# Interface replacements in an antibody Fv against a Bacillaceae post-transcriptional regulator

The starting design is an antibody Fv modelled against a largely helical surface of a Bacillaceae post-transcriptional regulator.

Target sequence: MKTNHPYDSFRQHVSPALQVKLDEIQFYGYGNVKEDEFWSFLTKKKWKKPKEDVKLFEIIEDIMAVKAGEYINYSTVEALRGSDLSISEEDMKSLFK

Starting design: VH: QVQLQESGPGLVKPSETLSLTCTVSGFSMRDQLLHWVRQAPGKGLEWLGVIIDSGYAKYNTPFTSRLTISVDTSKNQFSLKLSSVTAADTAVYYCARMNEGFFDHWGQGTLVTVSS VL: EIVLTQSPDFQSVTPKEKVTITCRASQSVGLLLHWYQQKPDQSPKLLIKHTSELASGIPSRFSGSGSGTDFTLTINSLEAEDAATYYCQQSYSQPLTFGQGTKLEIK

The two are predicted to dock like this:
Amino acid sequence: MKTNHPYDSFRQHVSPALQVKLDEIQFYGYGNVKEDEFWSFLTKKKWKKPKEDVKLFEIIEDIMAVKAGEYINYSTVEALRGSDLSISEEDMKSLFK
Amino acid sequence: QVQLQESGPGLVKPSETLSLTCTVSGFSMRDQLLHWVRQAPGKGLEWLGVIIDSGYAKYNTPFTSRLTISVDTSKNQFSLKLSSVTAADTAVYYCARMNEGFFDHWGQGTLVTVSS
Amino acid sequence: EIVLTQSPDFQSVTPKEKVTITCRASQSVGLLLHWYQQKPDQSPKLLIKHTSELASGIPSRFSGSGSGTDFTLTINSLEAEDAATYYCQQSYSQPLTFGQGTKLEIK
Repeated sequence: MKTNHPYDSFRQHVSPALQVKLDEIQFYGYGNVKEDEFWSFLTKKKWKKPKEDVKLFEIIEDIMAVKAGEYINYSTVEALRGSDLSISEEDMKSLFK
Repeated sequence: QVQLQESGPGLVKPSETLSLTCTVSGFSMRDQLLHWVRQAPGKGLEWLGVIIDSGYAKYNTPFTSRLTISVDTSKNQFSLKLSSVTAADTAVYYCARMNEGFFDHWGQGTLVTVSS
Repeated sequence: EIVLTQSPDFQSVTPKEKVTITCRASQSVGLLLHWYQQKPDQSPKLLIKHTSELASGIPSRFSGSGSGTDFTLTINSLEAEDAATYYCQQSYSQPLTFGQGTKLEIK
């Protein structure tokens, strides 16, 4: 559906940095995370107060600074908070993988 | 400064309910993974379960029928109730905060002895 | 359930020596393996997170390595204050599990 964030226009330009992070998360053993879910984490958790004059390199720096465990911590909390607690085994395991 | 502190009775009779409270300070319970872990005397560490501020909890499988974890964000507390206790439930009980899969802060622990 | 088996269970060591503790997982946990130190009558203290990352305030004589199923905690030059029990913990899947512990004593 339609969600807007001021940084959404940068998403295609930072795709290589996103892929590096997704690969890092998988390397730690946390599993395969979809880019859409990771972008949602960035916009909802990391960029609550977006800058009007943000530069591309600042967005890349923010992406590269994310620790794999930080994302998994967020993902686990959101899965437990969600309205449908009968979700898949993958979502149940996000607490610890 | 992040702090967790357990409180509750140190002695519980068999078949009764063990009840403990963890009081937290120095951080908001919002978006936090809060756990109970226990350690029988001279033994290793055993994970009991986790709760978040909305009240949703997950329990280690052996405890699903006896264990309830609850939270009261207005008091900065989360609690443990373990029903139908036996001597096997004698342990030091810890509350702990999880971050990135590891426990970055622990309470000091409280010994609970189950004895007739 | 992922079983973590530590080795040795107990070791008596002389100060300044190098100490190695191993943790073996019953299945791969990736890098999701953490180490704690516990002194008598105290709560556990985080030493190493994610296999090899030193926790804040932990002396550089501690290090961790490994991946998958085989992990090592190393104390490069043992100090008397390092006498404690050491535990590994995995966060790959629930239930969270700990190793049985390795007790280090000073000779």

Numbering is sequential along each chain. Binder residues are labelled heavy-chain or light-chain, and all others belong to the target. Every structure and outcome is a computational prediction, untested by experiment.

Heavy-chain Leu33, Ile52 and Tyr56 lie along the target helix spanning Asn73 to Arg81, while heavy-chain Asp31 and Asp53 form salt bridges with Arg81. The light chain covers the target from Phe27 to Tyr30, and both chains meet target Phe96.

## 1. Heavy-chain M98Q and light-chain Q94F

The predicted interface after heavy-chain M98Q and light-chain Q94F is plausibly more stable. Both original residues rest against target Phe96. Now heavy-chain Gln98 grazes Asn73 and light-chain Phe94 lies against Thr76. Aromatic packing on the helix may help offset the loss of hydrogen bonds to Tyr30, although neither replacement is tested alone. This variant becomes the current lead.

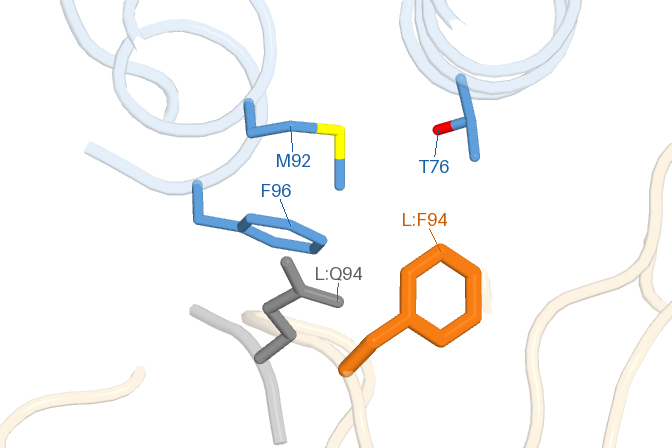
Light-chain Q94F with target Thr76, Met92 and Phe96, showing the old side chain in gray, the new in orange and target residues in blue. In every panel, a dashed line is a polar contact in that particular model; the discussion ignores those that don't recur across predictions.

## 2. Heavy-chain S54W and light-chain H50V

With heavy-chain S54W and light-chain H50V, the Fv is predicted to bind far worse. In CDR-H2, serine's hydrogen bond to Asp84 gives way to tryptophan packing against Arg81. In CDR-L2, valine meets Tyr28 as histidine does. Lost polar character or added bulk beside Arg81 could be responsible. The current lead stands.

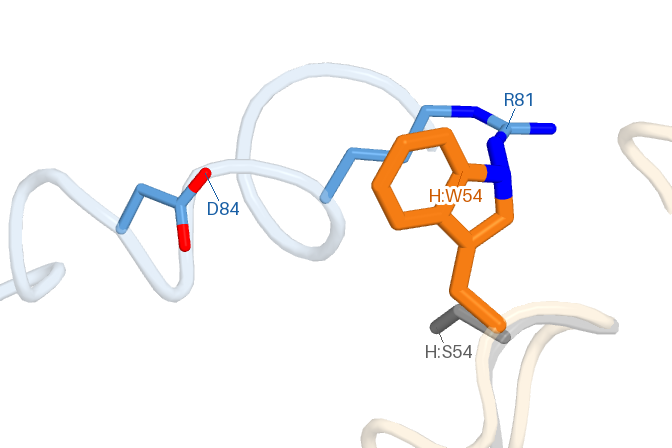
Heavy-chain S54W with target Arg81 and Asp84.

## 3. Heavy-chain Y56F and light-chain Y92A

In the variant with heavy-chain Y56F and light-chain Y92A, predicted recognition is about equal to that of the current lead. Phenylalanine preserves the contacts with Leu80, Ser83 and Asp84, suggesting that the hydroxyl adds little. Alanine in CDR-L3 gives up only a marginal contact with Gly29. Neither replacement is kept.

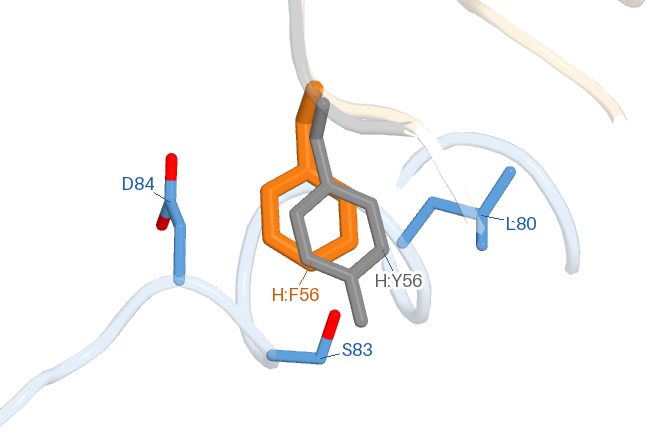
Heavy-chain Y56F with target Leu80, Ser83 and Asp84.

## 4. Heavy-chain D53S and N99G

The modelled interface after heavy-chain D53S and N99G is plausibly less stable. Serine only brushes Arg81, where aspartate forms a salt bridge, while glycine in CDR-H3 gains a backbone hydrogen bond to Asn73. The lost charge pair probably outweighs that gain, and the variant is set aside.

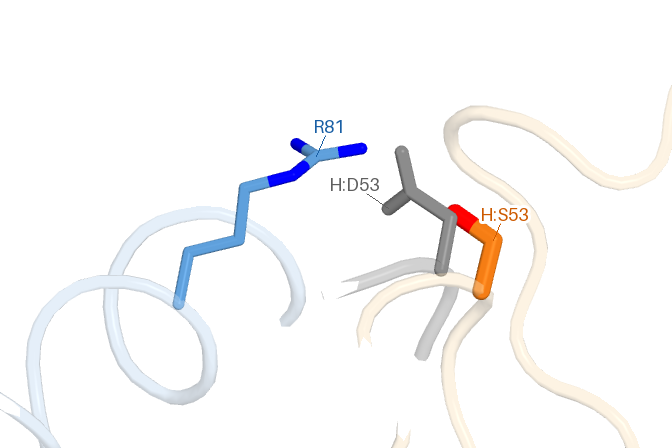
Heavy-chain D53S with target Arg81.

## 5. Heavy-chain Y56F and Q98M

As for heavy-chain Y56F and Q98M, the Fv is expected to bind worse. Phenylalanine keeps Leu80 but loses Ser83 and Asp84, and the restored methionine lacks even glutamine's light contact with Asn73. Since the same phenylalanine appears tolerated in variant 3, methionine is the likelier cause, though it is not isolated. The current lead is unchanged.

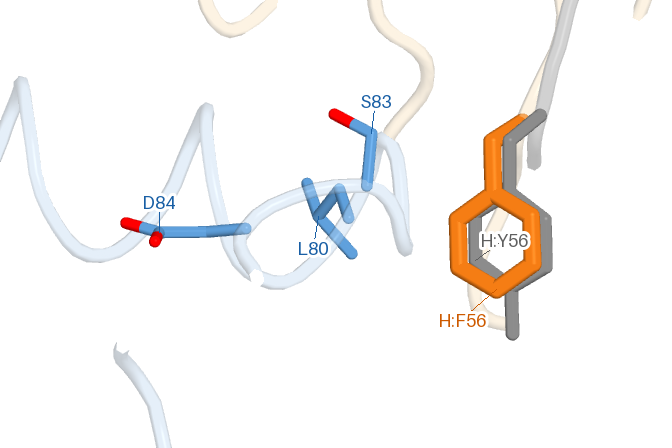
Heavy-chain Y56F with target Leu80, Ser83 and Asp84.

## 6. Heavy-chain N99G and light-chain L32I

With heavy-chain N99G and light-chain L32I, computed recognition improves over the current lead. Glycine, like asparagine, only grazes Asn73. Isoleucine in CDR-L1 extends its position's packing from Tyr30 to Tyr28 and Gly29, and light-chain His50 gains packing and a hydrogen bond with Tyr30. A closer fit here may explain the improvement, even though light-chain Lys49 approaches the similarly charged target Lys67. Both replacements are carried forward.

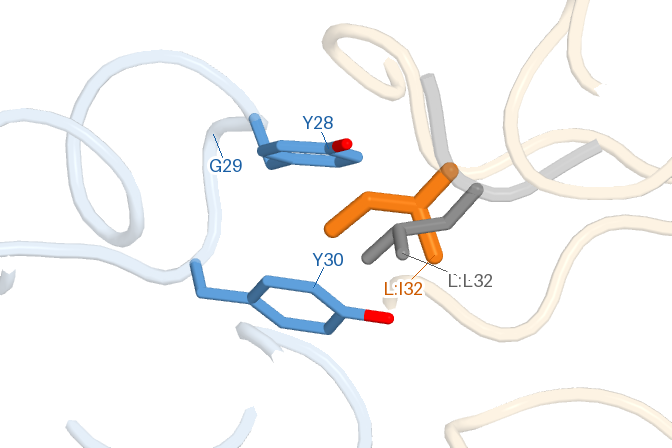
Light-chain L32I with target Tyr28, Gly29 and Tyr30.

## 7. Heavy-chain G101I and light-chain Y92I

After heavy-chain G101I and light-chain Y92I, the predicted interface is plausibly less stable. Heavy-chain Ile101 packs against Tyr30 and Ile72 where glycine makes only glancing contacts, and light-chain Ile92 stays marginal at Gly29. However, light-chain Ile32 loses its packing with Gly29, and light-chain His50 its packing with Tyr30. The larger CDR-H3 side chain may disturb the neighbouring fit. Neither replacement is retained.

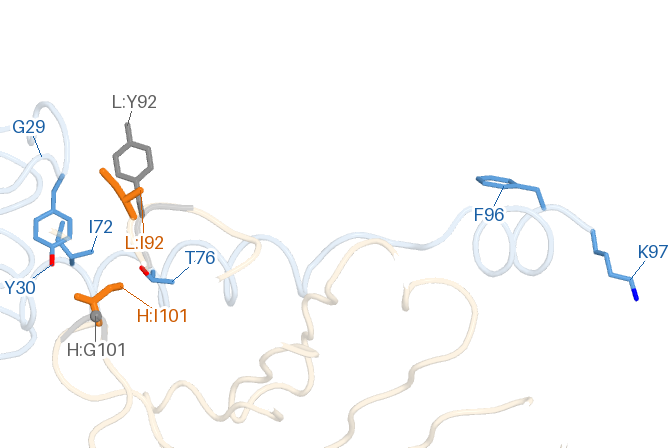
Heavy-chain G101I and light-chain Y92I with target residues including Gly29, Tyr30 and Ile72.

## 8. Heavy-chain Y56T and G101T

With heavy-chain Y56T and G101T, the Fv ends up with better predicted binding. Heavy-chain Thr56 holds Leu80 without a ring, and heavy-chain Thr101 settles against Ile72. Hydrogen bonds appear between the heavy-chain Glu100 backbone and Asn73, and between light-chain Tyr92 and the Gly29 backbone, although some light-chain contacts with Gly29 and Tyr30 disappear. Smaller and more polar than isoleucine, threonine may better suit the space beside Ile72. Both replacements join the current lead.

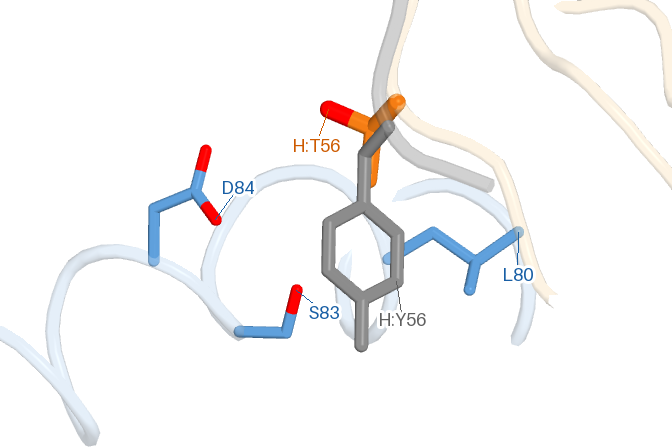
Heavy-chain Y56T with target Leu80, Ser83 and Asp84.

## 9. Heavy-chain I52Q and S54E

In the heavy-chain I52Q and S54E variant, predicted recognition is poorer than in the current lead. Glutamate adds a salt bridge to Arg81, while glutamine keeps Leu80 and Arg81 but loses Val77. Another acid beside an already paired arginine may not repay the lost hydrophobic contact. The variant is dropped.

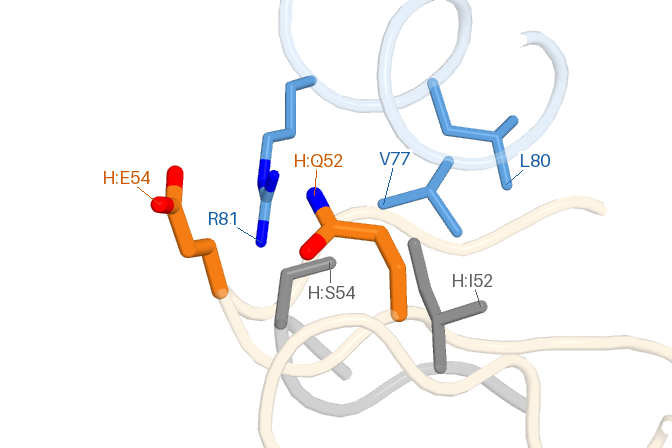
Heavy-chain I52Q and S54E with target Val77, Leu80 and Arg81.

## 10. Heavy-chain T101F and light-chain E53N

The computed interface after heavy-chain T101F and light-chain E53N is plausibly less stable. Phenylalanine leaves Ile72 and merely skims Gly69, perhaps because its ring does not fit. Asparagine lacks glutamate's hydrogen bond to Tyr28, and the hydrogen bonds gained in variant 8 also disappear, despite new contacts elsewhere. The current lead stands.

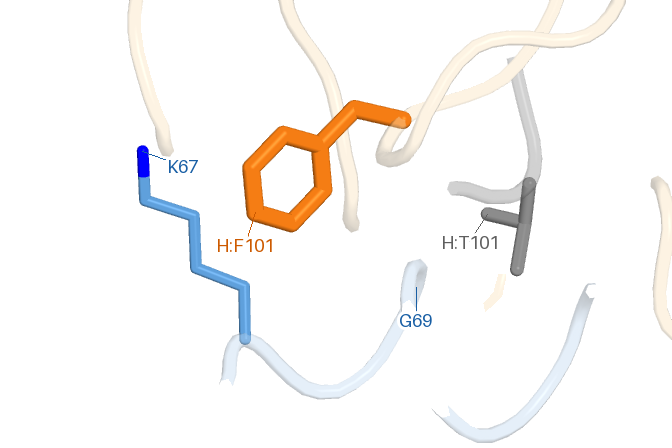
Heavy-chain T101F with target Lys67 and Gly69, with the old binder superposed on the new pose.

## 11. Heavy-chain E100Y and light-chain L31K

As for heavy-chain E100Y and light-chain L31K, the Fv is predicted to bind worse. Tyrosine adds packing with Glu70 but cannot reproduce glutamate's salt bridge to Lys67. Lysine retains leucine's contacts with Phe27 and Tyr28. The missing charge pair is a likely cost, as is the lost backbone hydrogen bond from heavy-chain Gln98 to Asn73. Neither replacement is kept.

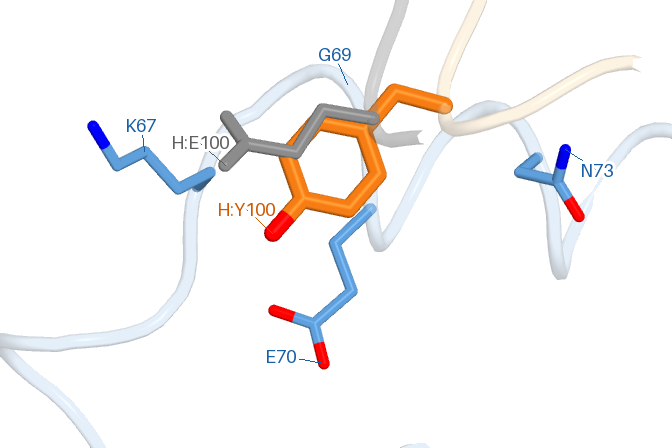
Heavy-chain E100Y with target Lys67, Gly69, Glu70 and Asn73.

## 12. Heavy-chain L33I and light-chain G30N

With heavy-chain L33I and light-chain G30N, modelled recognition is far poorer than in the current lead. Both add local contacts: isoleucine reaches Asn73 as well as Thr76 and Val77, and asparagine hydrogen-bonds to the Gly29 backbone. Yet backbone hydrogen bonds from heavy-chain Glu100 to Asn73 and light-chain Leu31 to Tyr28 are lost, while other bonds to Asn73 form. The loops may shift, but the contacts do not explain so large a decline. The variant is set aside.

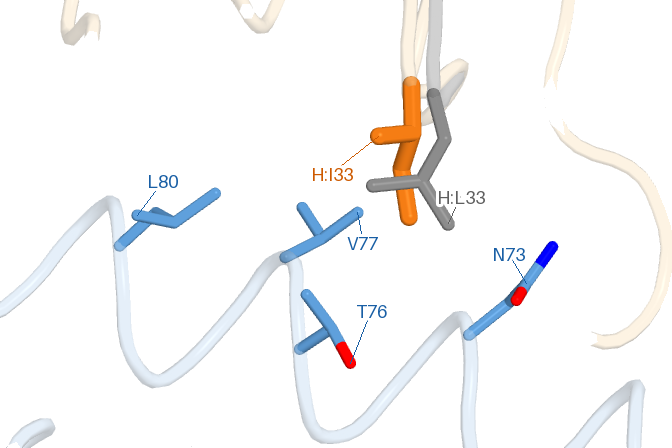
Heavy-chain L33I with target Asn73, Thr76, Val77 and Leu80.

## 13. Heavy-chain D31S and I52W

After heavy-chain D31S and I52W, the predicted interface is plausibly far less stable. The Fv cannot be placed reliably, so its new contacts are unknown. Serine removes the charge that pairs with Lys45 and Arg81, and tryptophan may be too large for isoleucine's place against Val77, Leu80 and Arg81. The current lead is unchanged.

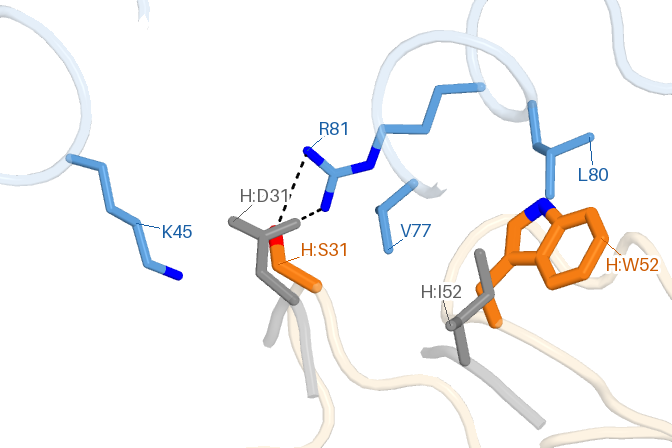
Heavy-chain D31S and I52W with target Lys45, Val77, Leu80 and Arg81.

## 14. Heavy-chain D53L and light-chain L31K

With heavy-chain D53L and light-chain L31K, the Fv is expected to bind far worse. Leucine forfeits the Arg81 salt bridge and finds no consistent partner, whereas lysine again preserves the Phe27 and Tyr28 contacts. Together with variant 4, this points to the aspartate, although a cost from lysine cannot be excluded. Neither replacement is retained.

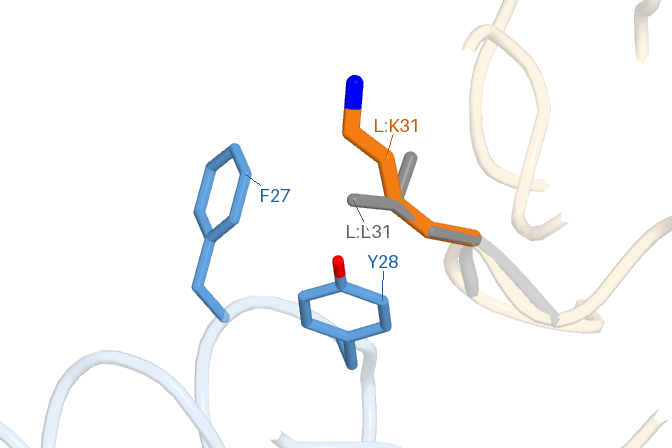
Light-chain L31K with target Phe27 and Tyr28, with the old binder superposed on the new pose.

## 15. Heavy-chain D31I and I52Y

In the heavy-chain D31I and I52Y variant, predicted recognition is far poorer than in the current lead. Isoleucine trades the Lys45 and Arg81 salt bridges for faint contacts. Tyrosine hydrogen-bonds to Arg81 but loses Leu80, and heavy-chain Asp53 also loses its salt bridge. Disruption of this charged cluster probably contributes, and the variant is dropped.

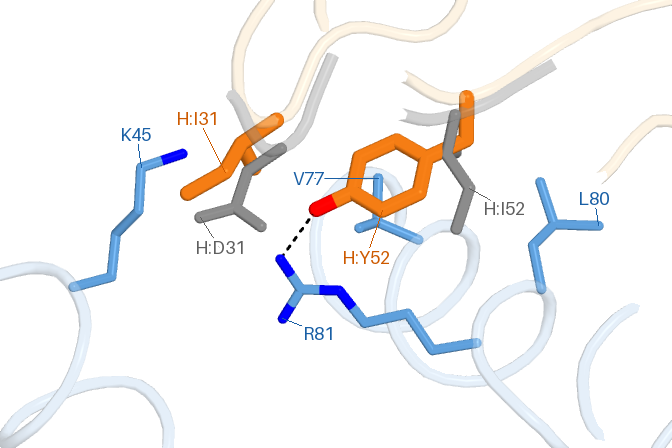
Heavy-chain I52Y and D31I with target Lys45, Val77, Leu80 and Arg81.

## The final design and what the predictions favor

Variant 8 is the best design overall, with a confidently modelled interface and far better predicted binding than the start. It carries heavy-chain Y56T, M98Q, N99G and G101T, and light-chain L32I and Q94F.

Final design: VH: QVQLQESGPGLVKPSETLSLTCTVSGFSMRDQLLHWVRQAPGKGLEWLGVIIDSGTAKYNTPFTSRLTISVDTSKNQFSLKLSSVTAADTAVYYCARQGETFFDHWGQGTLVTVSS VL: EIVLTQSPDFQSVTPKEKVTITCRASQSVGLILHWYQQKPDQSPKLLIKHTSELASGIPSRFSGSGSGTDFTLTINSLEAEDAATYYCQQSYSFPLTFGQGTKLEIK

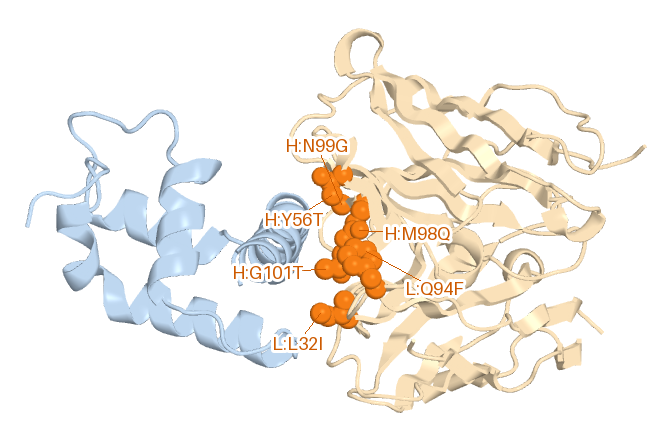
The final complex, with the target in pale blue, the binder in pale orange and side chains that differ from the start as orange spheres.

Because replacements come in pairs, preferences at single positions remain inferences. The predictions favor acids facing the target's basic residues: heavy-chain Asp31 at Lys45 and Arg81, heavy-chain Asp53 at Arg81, and heavy-chain Glu100 at Lys67. Along the helix, they favor hydrophobic packing from heavy-chain Leu33 and Ile52 and light-chain Phe94, with compact threonines at heavy-chain 56 and 101. They also favor backbone hydrogen bonds from CDR-H3 to Asn73, and hydrogen bonds from light-chain Leu31, Glu53 and Tyr92 to target Tyr28 and Gly29.

The predictions disfavor removing those acids, placing aromatic bulk at heavy-chain 52 or 54, putting large hydrophobic residues at heavy-chain 101, and adding local contacts at the expense of existing salt bridges or backbone hydrogen bonds.